# Nanobody mutations at the surface of a DsrE family protein

A helix-borne glutamate, flanked by leucines, valines and a tyrosine, marked this site on a DsrE family protein from Gammaproteobacteria. The binder was a nanobody, numbered here sequentially rather than by an antibody scheme. All structures were computational predictions, and all outcomes came from evaluating their interfaces, not from measurement.

Target sequence: MGETLHYHRILLVRARPGSDASLRGQRRVEAWRNEKARMLVFFHGEGVEHADGEPSTAWRRLAGWHGVSLAVCSGSWIRRHDQPPPEPFVLSSLVEFWNVAIDAREVACFGVADDG

Starting nanobody: QVQLVESGGGLVQPGGSLRLSCVDSRSLVGVSVMNWYRQAPGKERELVAALLSDGRALYADSVKGRFTISRDNAKNTVYLQMRDLKPEDTAVYYCNLNLRGQFRNGPWGQGTQVTVSS

Structure prediction before any mutation:
Amino acid sequence: MGETLHYHRILLVRARPGSDASLRGQRRVEAWRNEKARMLVFFHGEGVEHADGEPSTAWRRLAGWHGVSLAVCSGSWIRRHDQPPPEPFVLSSLVEFWNVAIDAREVACFGVADDG
Amino acid sequence: QVQLVESGGGLVQPGGSLRLSCVDSRSLVGVSVMNWYRQAPGKERELVAALLSDGRALYADSVKGRFTISRDNAKNTVYLQMRDLKPEDTAVYYCNLNLRGQFRNGPWGQGTQVTVSS
């Protein structure tokens, strides 16, 4: 039997690796891990670059705790890459993001909207 | 109640072909990403192919050119066509439709075993 997962804390990351917004996002995840919150980190637009190469190391380390899920917008990813993202990043969509966000206690967004 | 059911695995010689199927009683309409993963003994599960709702696909480098992901919405079925199989492809293969916020790819079915051996 599978479990239905509820995400009380959701982080939307639209800023590229190394930006101030991205660093604030990582610190927010660390704070939420200390609270033992079940959380989703969703990467969209330029934010998908966090799942590519060296930038992914910090996120993988943060996701070592079982309550952290990392998701990458598939549309944003495929425009930039022609291979799947590495584990534990999961391809998803903004539709799935919003399906879980409507029941979240807190949703934080880091980065400005762009054309994706 | 509803479970993904993988089938089509088996024992095959190197260079052979198999077609895996994944059936879900729910409609594939509206599914944004359809995935095939594999897990070899002692290794972590890895994503080998993904099919987006607009028909574009992604493949791991290790299978690119040999594997093809596709779907048949009328049959609620996702396929993985595997050609030119190698011993390194030996694994249990799982599908996942990334439904209902299952970002950690659960729940998982039993999978289907593919064994490539001479």
């Amino acid at each position: 039997m599978g479990e239905t997962l509820h995400y009380h804390r959701i982080l939307l990351v639209r800023a590229r690796p190394g930006s101030d917004a991205s660093l604030r996002g990582q610190r927010r995840v660390e704070a939420w891990r200390n609270e033992k919150a079940r959380m989703l980190v969703f990467f969209h637009g330029e934010g998908v670059e966090h799942a590519d190469g060296e930038p992914s190391t910090a996120w993988r380390r943060l996701a070592g705790w079982h309550g952290v899920s990392l998701a990458v917008c598939s549309g944003s990813w495929i425009r930039r890459h022609d291979q799947p993202p590495p584990e534990p990043f999961v391809l998803s969509s903004l539709v799935e993001f919003w399906n879980v966000a409507i029941d979240a206690r807190e949703v934080a967004c880091f980065g400005v909207a762009d054309d994706g | 109640q509803v479970q993904l059911v993988e089938s089509g695995g088996g024992l095959v010689q190197p260079g052979g072909s198999l077609r895996l199927s994944c059936v879900d009683s729910r409609s594939l309409v509206g599914v944004s990403v359809m995935n095939w993963y594999r897990q070899a003994p002692g290794k972590e599960r890895e994503l080998v192919a993904a099919l987006l709702s607009d028909g574009r696909a992604l493949y791991a480098d290790s299978v690119k050119g040999r594997f093809t992901i596709s779907r048949d919405n009328a049959k609620n079925t996702v396929y993985l066509q595997m050609r030119d199989l190698k011993p390194e492809d030996t694994a249990v293969y799982y599908c996942n439709l990334n439904l209902r916020g299952q970002f950690r790819n659960g729940p998982w079915g039993q999978g289907t075993q593919v064994t490539v051996s001479s």

Initially, the binder's CDR3 placed F103 among target Y7, L40, A71, S92, E96 and V100, while N98 hydrogen-bonded to the target's L91–S92 strand. CDR2 covered target I78 and the loop after it. Each candidate was compared with the parent sequence, meaning the best design up to that point.

## L to R at position 58, G to N at position 101

This CDR2 and CDR3 pair ranked worse. R58 kept the leucine's packing and added hydrogen bonds to the backbone of target I78 and H81. N101, however, gave up the glycine's backbone bond to target E96 for contact with target N99, and binder K64 and N98 also lost hydrogen bonds.

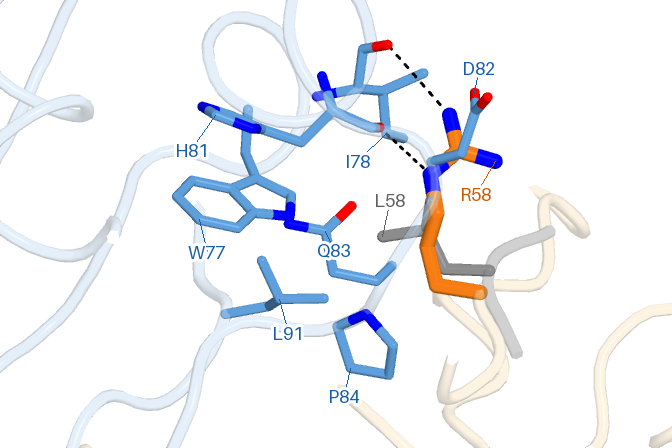
L to R at position 58 near target I78, H81 and D82, with the old side chain gray, the new one orange and target residues blue. The close-ups each come from a single predicted structure, whose polar contacts are dashed; the text goes by what most predictions agree on, which may be fewer bonds.

## F to Y at position 103, P to V at position 107

Predicted affinity decreased with these CDR3 mutations. Y103 hydrogen-bonded to target S92 and reached V90, but no longer packed against E96 or V100, and binder G101 lost its bond to E96. Position 107 made no consistent contact either way, though removing proline could have loosened the loop.

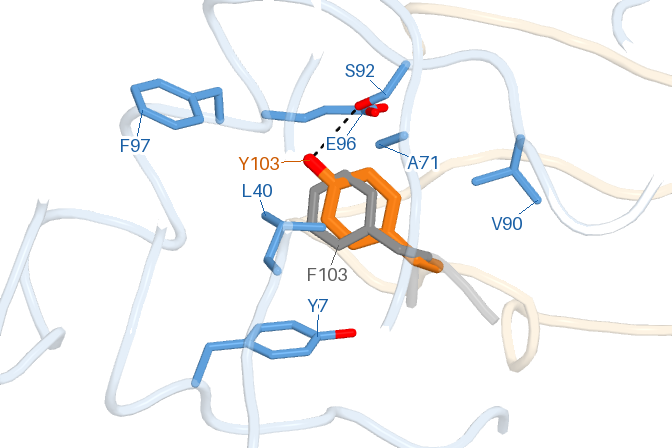
F to Y at position 103, with target Y7, L40, A71 and S92.

## N to R at position 98, R to P at position 104

The candidate carrying both CDR3 changes ranked far worse. N98 had bonded to target L91 and S92, and R104 had only grazed target S69. No reliable binding pose emerged, so contacts could not explain the result.

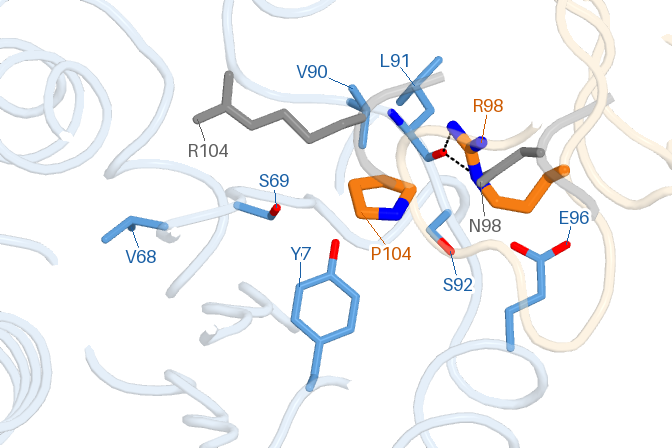
N to R at position 98 and R to P at position 104, with target S69, L91, S92 and E96.

## N to D at position 98, L to P at position 99

Together, these CDR3 mutations were predicted to weaken binding. D98 lost the asparagine's bonds to target L91 and S92, plausibly because aspartate cannot donate a side-chain hydrogen bond and shares the charge of nearby E96. P99 added only faint contact, and a new salt bridge from binder R104 to target E87 did not compensate.

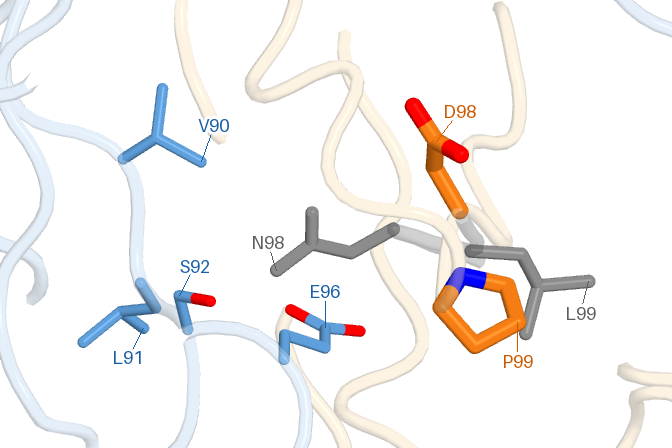
N to D at position 98 and L to P at position 99, with target L91, S92 and E96.

## N to R at position 98, Q to N at position 102

This CDR3 pair ranked better and became the parent sequence. R98 gave up the bond to target S92 but kept the one to L91's backbone, packed against V90 and formed a salt bridge with E96. N102 traded a bond to target E3's backbone for packing on L5. Arginine's reach and charge offered a likely explanation, though neither mutation was isolated. Its earlier poor showing probably reflected the pairing with P104.

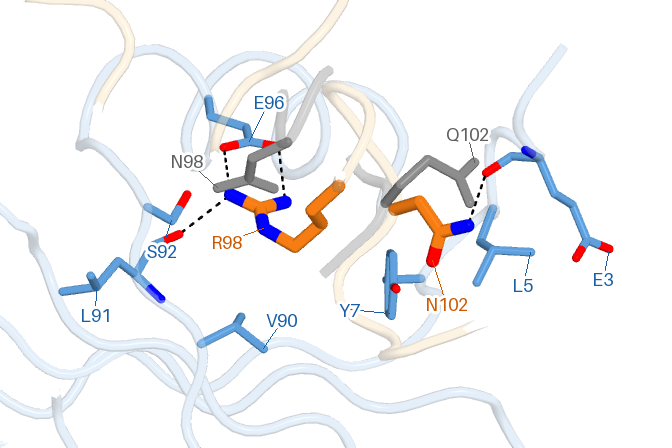
N to R at position 98 and Q to N at position 102, with target L5, V90, L91 and E96.

## R to F at position 98, G to S at position 101

Predicted affinity fell sharply with these CDR3 changes. F98 lay against target V90 and L91, but its ring could supply neither the hydrogen bond nor the salt bridge. S101 lost the backbone bonds that glycine made to target L5 and E96 in the parent sequence.

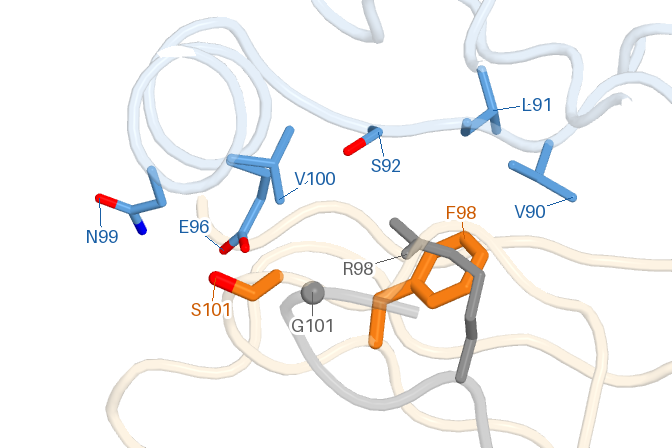
R to F at position 98 and G to S at position 101, with target V90, L91 and E96.

## R to F at position 104

On its own, this CDR3 mutation ranked worse. It removed a positive charge near target R38 and added packing on S69, L70 and V90. Yet the pose shifted, and binder S32, Y37 and L52 lost contacts with target E96, E87 and L91, respectively. The local gain apparently cost fit elsewhere.

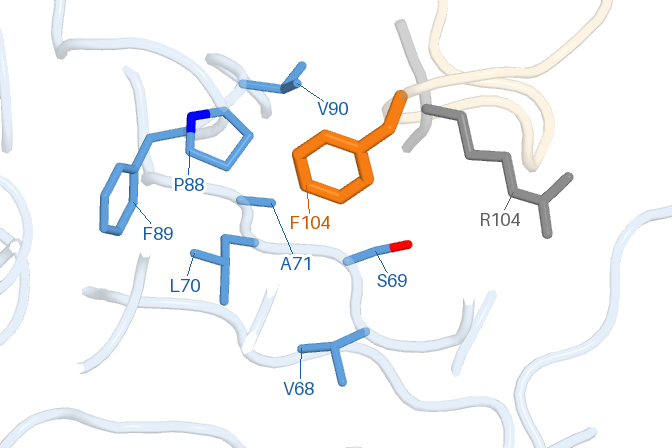
R to F at position 104, with target S69, L70 and V90.

## L to M at position 52

Methionine in CDR2 was predicted to weaken binding. Leucine had touched target S74, I78 and L91, whereas M52 reached only I78, and binder G101 lost its bond to E96. A branched leucine seemed to fill this spot better than a flexible, unbranched chain.

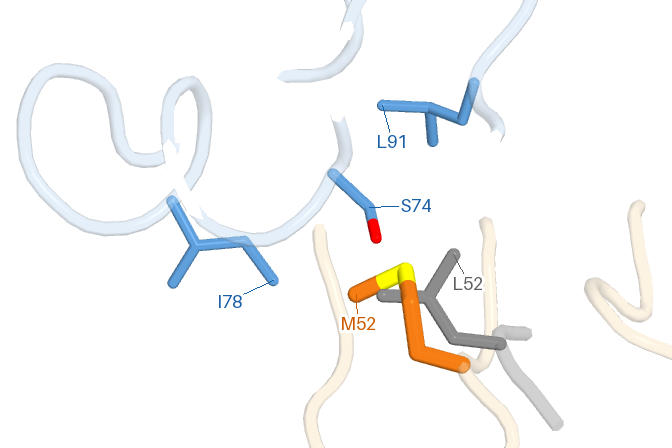
L to M at position 52, with target S74, I78 and L91.

## R to S at position 26, R to Y at position 100

Replacing these CDR1 and CDR3 arginines lowered predicted affinity. Both had been peripheral. S26 lost a faint contact with the target's N-terminus, while Y100 gained a backbone bond to target T4 and packing on T4 and N99. The contacts left the decline unexplained.

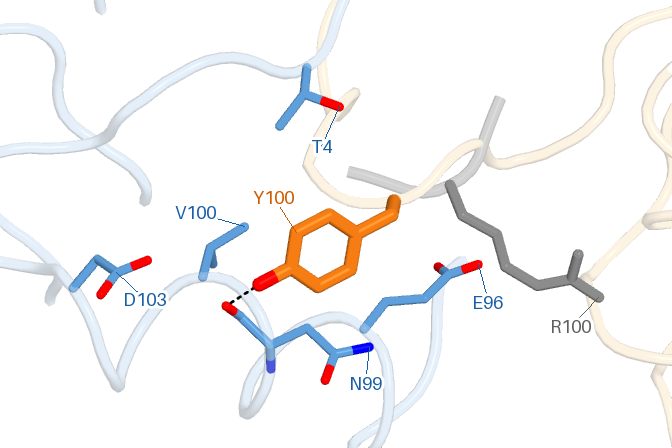
R to Y at position 100, with target T4, E96 and N99.

## L to T at position 52, R to L at position 98

The candidate with these CDR2 and CDR3 mutations ranked worse. The shorter T52 only brushed target S74, losing I78 and L91. L98 retained packing on target V90 but none of arginine's polar contacts. Binder R100 formed its own salt bridge with E96, which did not make up the difference.

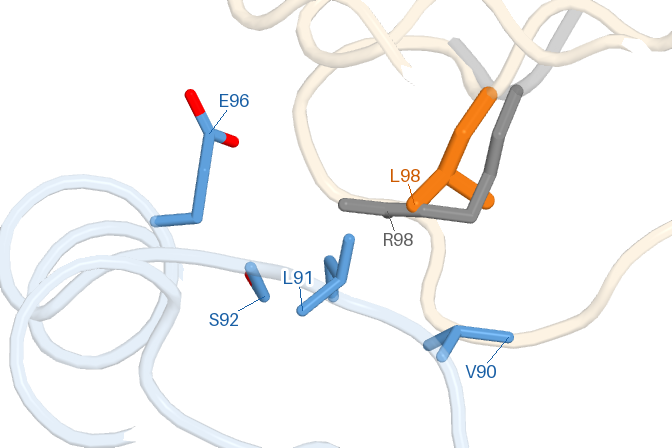
R to L at position 98, with target V90, L91 and E96.

## G to R at position 101, N to G at position 102

These adjacent CDR3 mutations were predicted to weaken binding greatly. Neither new residue held a lasting contact, so the links to target L5 and E96 vanished, along with binder R98's salt bridge. Moving the glycine one place along probably reshaped the loop.

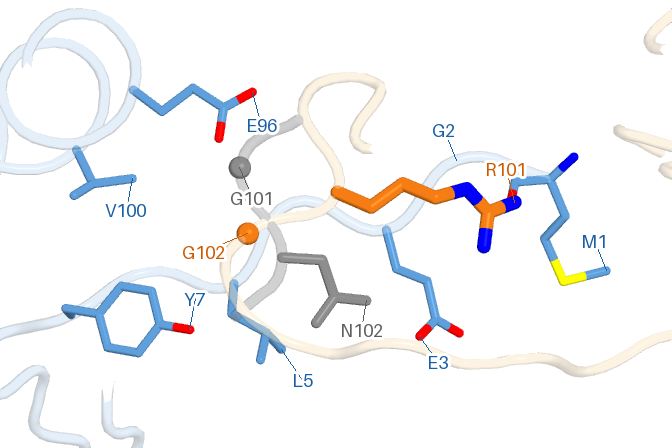
G to R at position 101 and N to G at position 102, with target L5, Y7 and E96.

## L to Y at position 99, R to L at position 100

Predicted affinity decreased for this CDR3 pair. Y99 packed against target G2 as leucine had, and L100 packed on target E96, which arginine had only grazed. A positive charge near that glutamate was lost, but the contacts gave no clear cause.

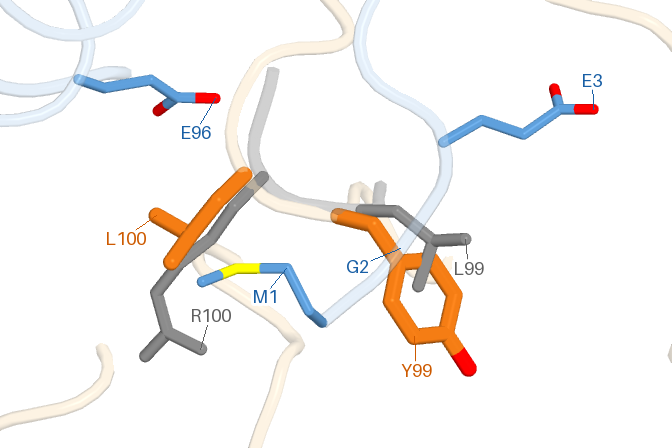
L to Y at position 99 and R to L at position 100, with target G2 and E96.

## R to K at position 26, G to A at position 101

Though chemically modest, these CDR1 and CDR3 mutations ranked far worse. K26 lost only a marginal contact, but A101 lost the backbone bonds to target L5 and E96. Every replacement of G101 had now broken the E96 bond, suggesting that the loop needed glycine's size or flexibility, although each had come with another mutation.

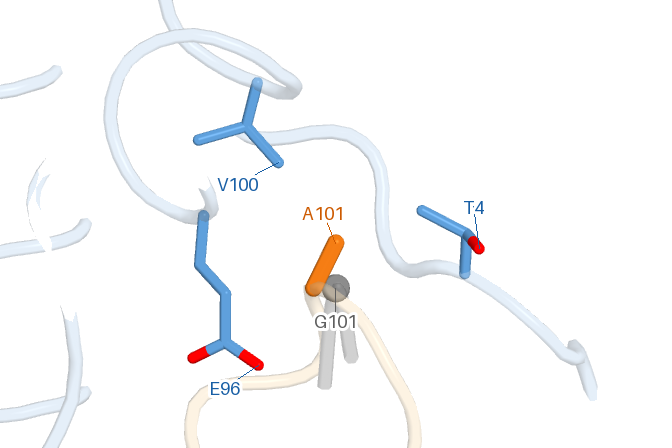
G to A at position 101, with target T4, E96 and V100.

## R to V at position 56, R to Y at position 104

A large drop in predicted affinity followed these CDR2 and CDR3 changes. V56 preserved the packing on target I78. Y104 settled against target L5, while binder N102 lost that contact and F103 lost its backbone bond to target Y7. The new ring may have disturbed its neighbors.

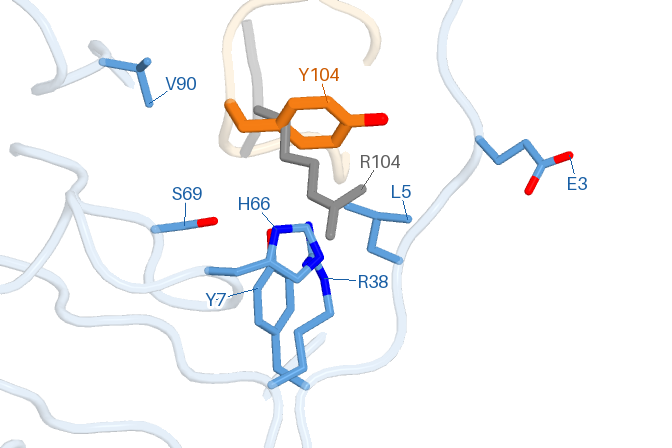
R to Y at position 104, with target L5, Y7 and R38.

## L to Y at position 99

Alone, this CDR3 mutation ranked better and entered the parent sequence. Y99 left target G2 and only skimmed E96, so the benefit looked indirect: binder R45 gained a salt bridge with target E87, and N105 packed against the same residue. The result also implicated L100 in the earlier pair's decline.

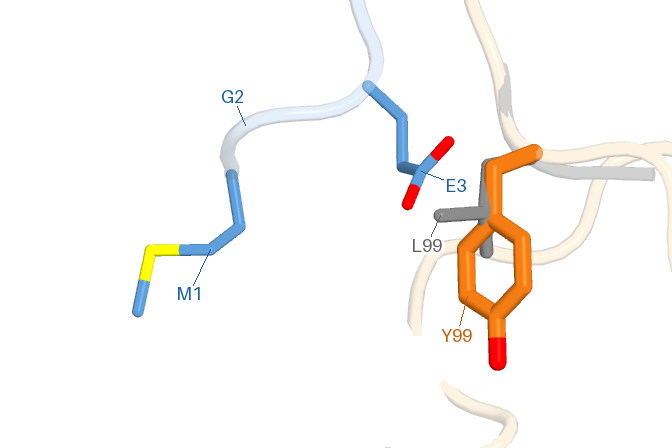
L to Y at position 99, with target M1, G2 and E3.

## S to K at position 32

Lysine in CDR1 was predicted to weaken binding. Serine had hydrogen-bonded to target E96, whereas K32 merely packed against it, with no salt bridge despite the opposite charge. Binder R45 and N105 also lost packing on target E87. Lysine was perhaps too long for this position.

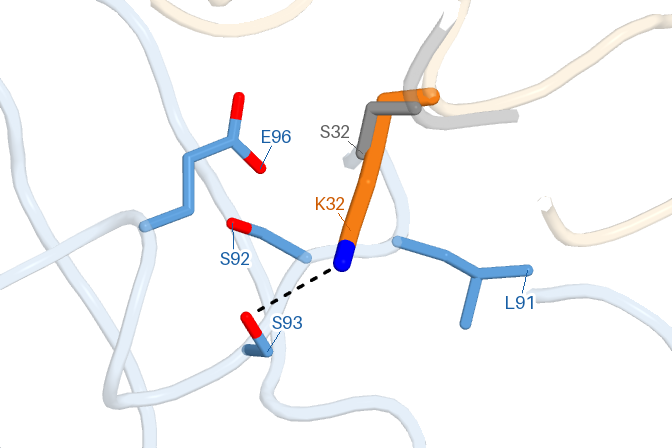
S to K at position 32, with target S92, S93 and E96.

## R to W at position 104

This CDR3 mutation ranked far worse. W104 packed on target L5, as arginine did by then, and removed the like charge near R38. However, binder S32 lost its bond to target E96, and E44 its salt bridge with target R60. As with the other aromatics here, the cost seemed to arise elsewhere in the interface.

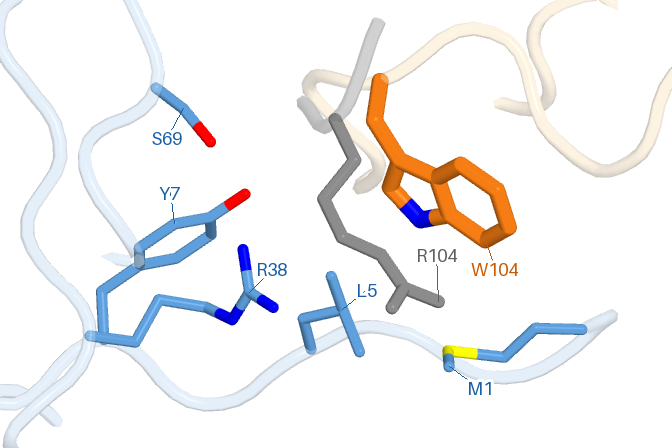
R to W at position 104, with target L5, Y7 and R38.

## A to P at position 50, F to Y at position 103

Predicted affinity increased with this CDR2 and CDR3 pair, and both were kept. P50 packed against target P84 and L91, where alanine had scarcely reached L91. Y103 lost a backbone bond to target S69 but hydrogen-bonded to S92, this time preserving all of phenylalanine's packing. Binder Y37 and K64 gained polar contacts with target E87 and D82. Since tyrosine had ranked worse in another combination, it could not take the credit alone.

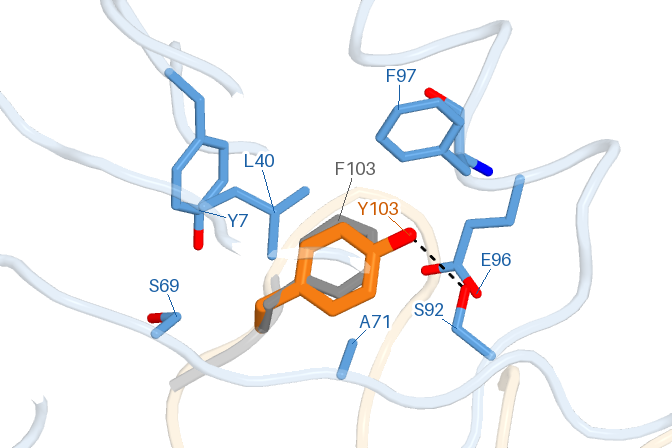
F to Y at position 103, with target Y7, L40, A71, S92 and E96.

## What the target wants from a binder

The best design carried A to P at position 50, N to R at 98, L to Y at 99, Q to N at 102 and F to Y at 103. It ranked far better than the start, with a confidently predicted interface.

Final nanobody: QVQLVESGGGLVQPGGSLRLSCVDSRSLVGVSVMNWYRQAPGKERELVAPLLSDGRALYADSVKGRFTISRDNAKNTVYLQMRDLKPEDTAVYYCNLRYRGNYRNGPWGQGTQVTVSS

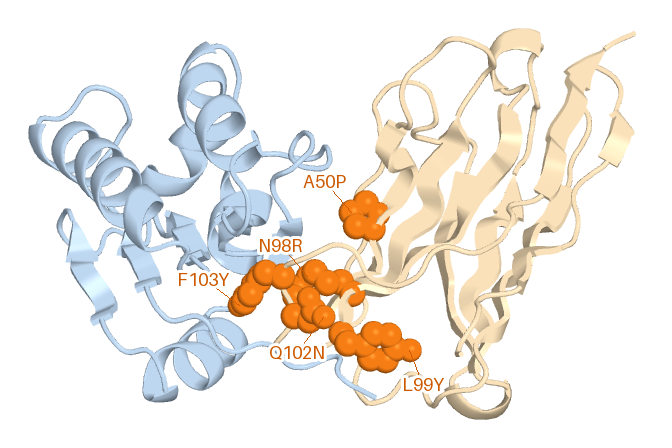
The final complex, with the target pale blue, the binder pale orange and side chains differing from the start as orange spheres.

The predictions favored surrounding target E96 with well-placed polar partners from the binder: arginine at 98, which also engaged the target's V90–L91 strand, a small hydroxyl at 32, and the backbone of glycine at 101. They favored an aromatic ring at 103 among target Y7, L40, A71 and V100, with tyrosine able to bond to S92. Tyrosine at 99 appeared to help indirectly.

In CDR2, the favored side chains were compact and hydrophobic, with binder P50, L52 and L58 covering target I78, P84 and L91. Framework Y37 and K64 supplied polar partners for target E87 and D82.

The predictions argued against any side chain at 101, acidic or purely hydrophobic residues at 98, lysine at 32, methionine or threonine at 52, and replacing arginine at 100, though much of that evidence came from paired mutations. They also disfavored aromatics or proline at 104, even though its arginine had sat near a like charge. New local contacts generally did not pay when the bonds around target E96 were lost.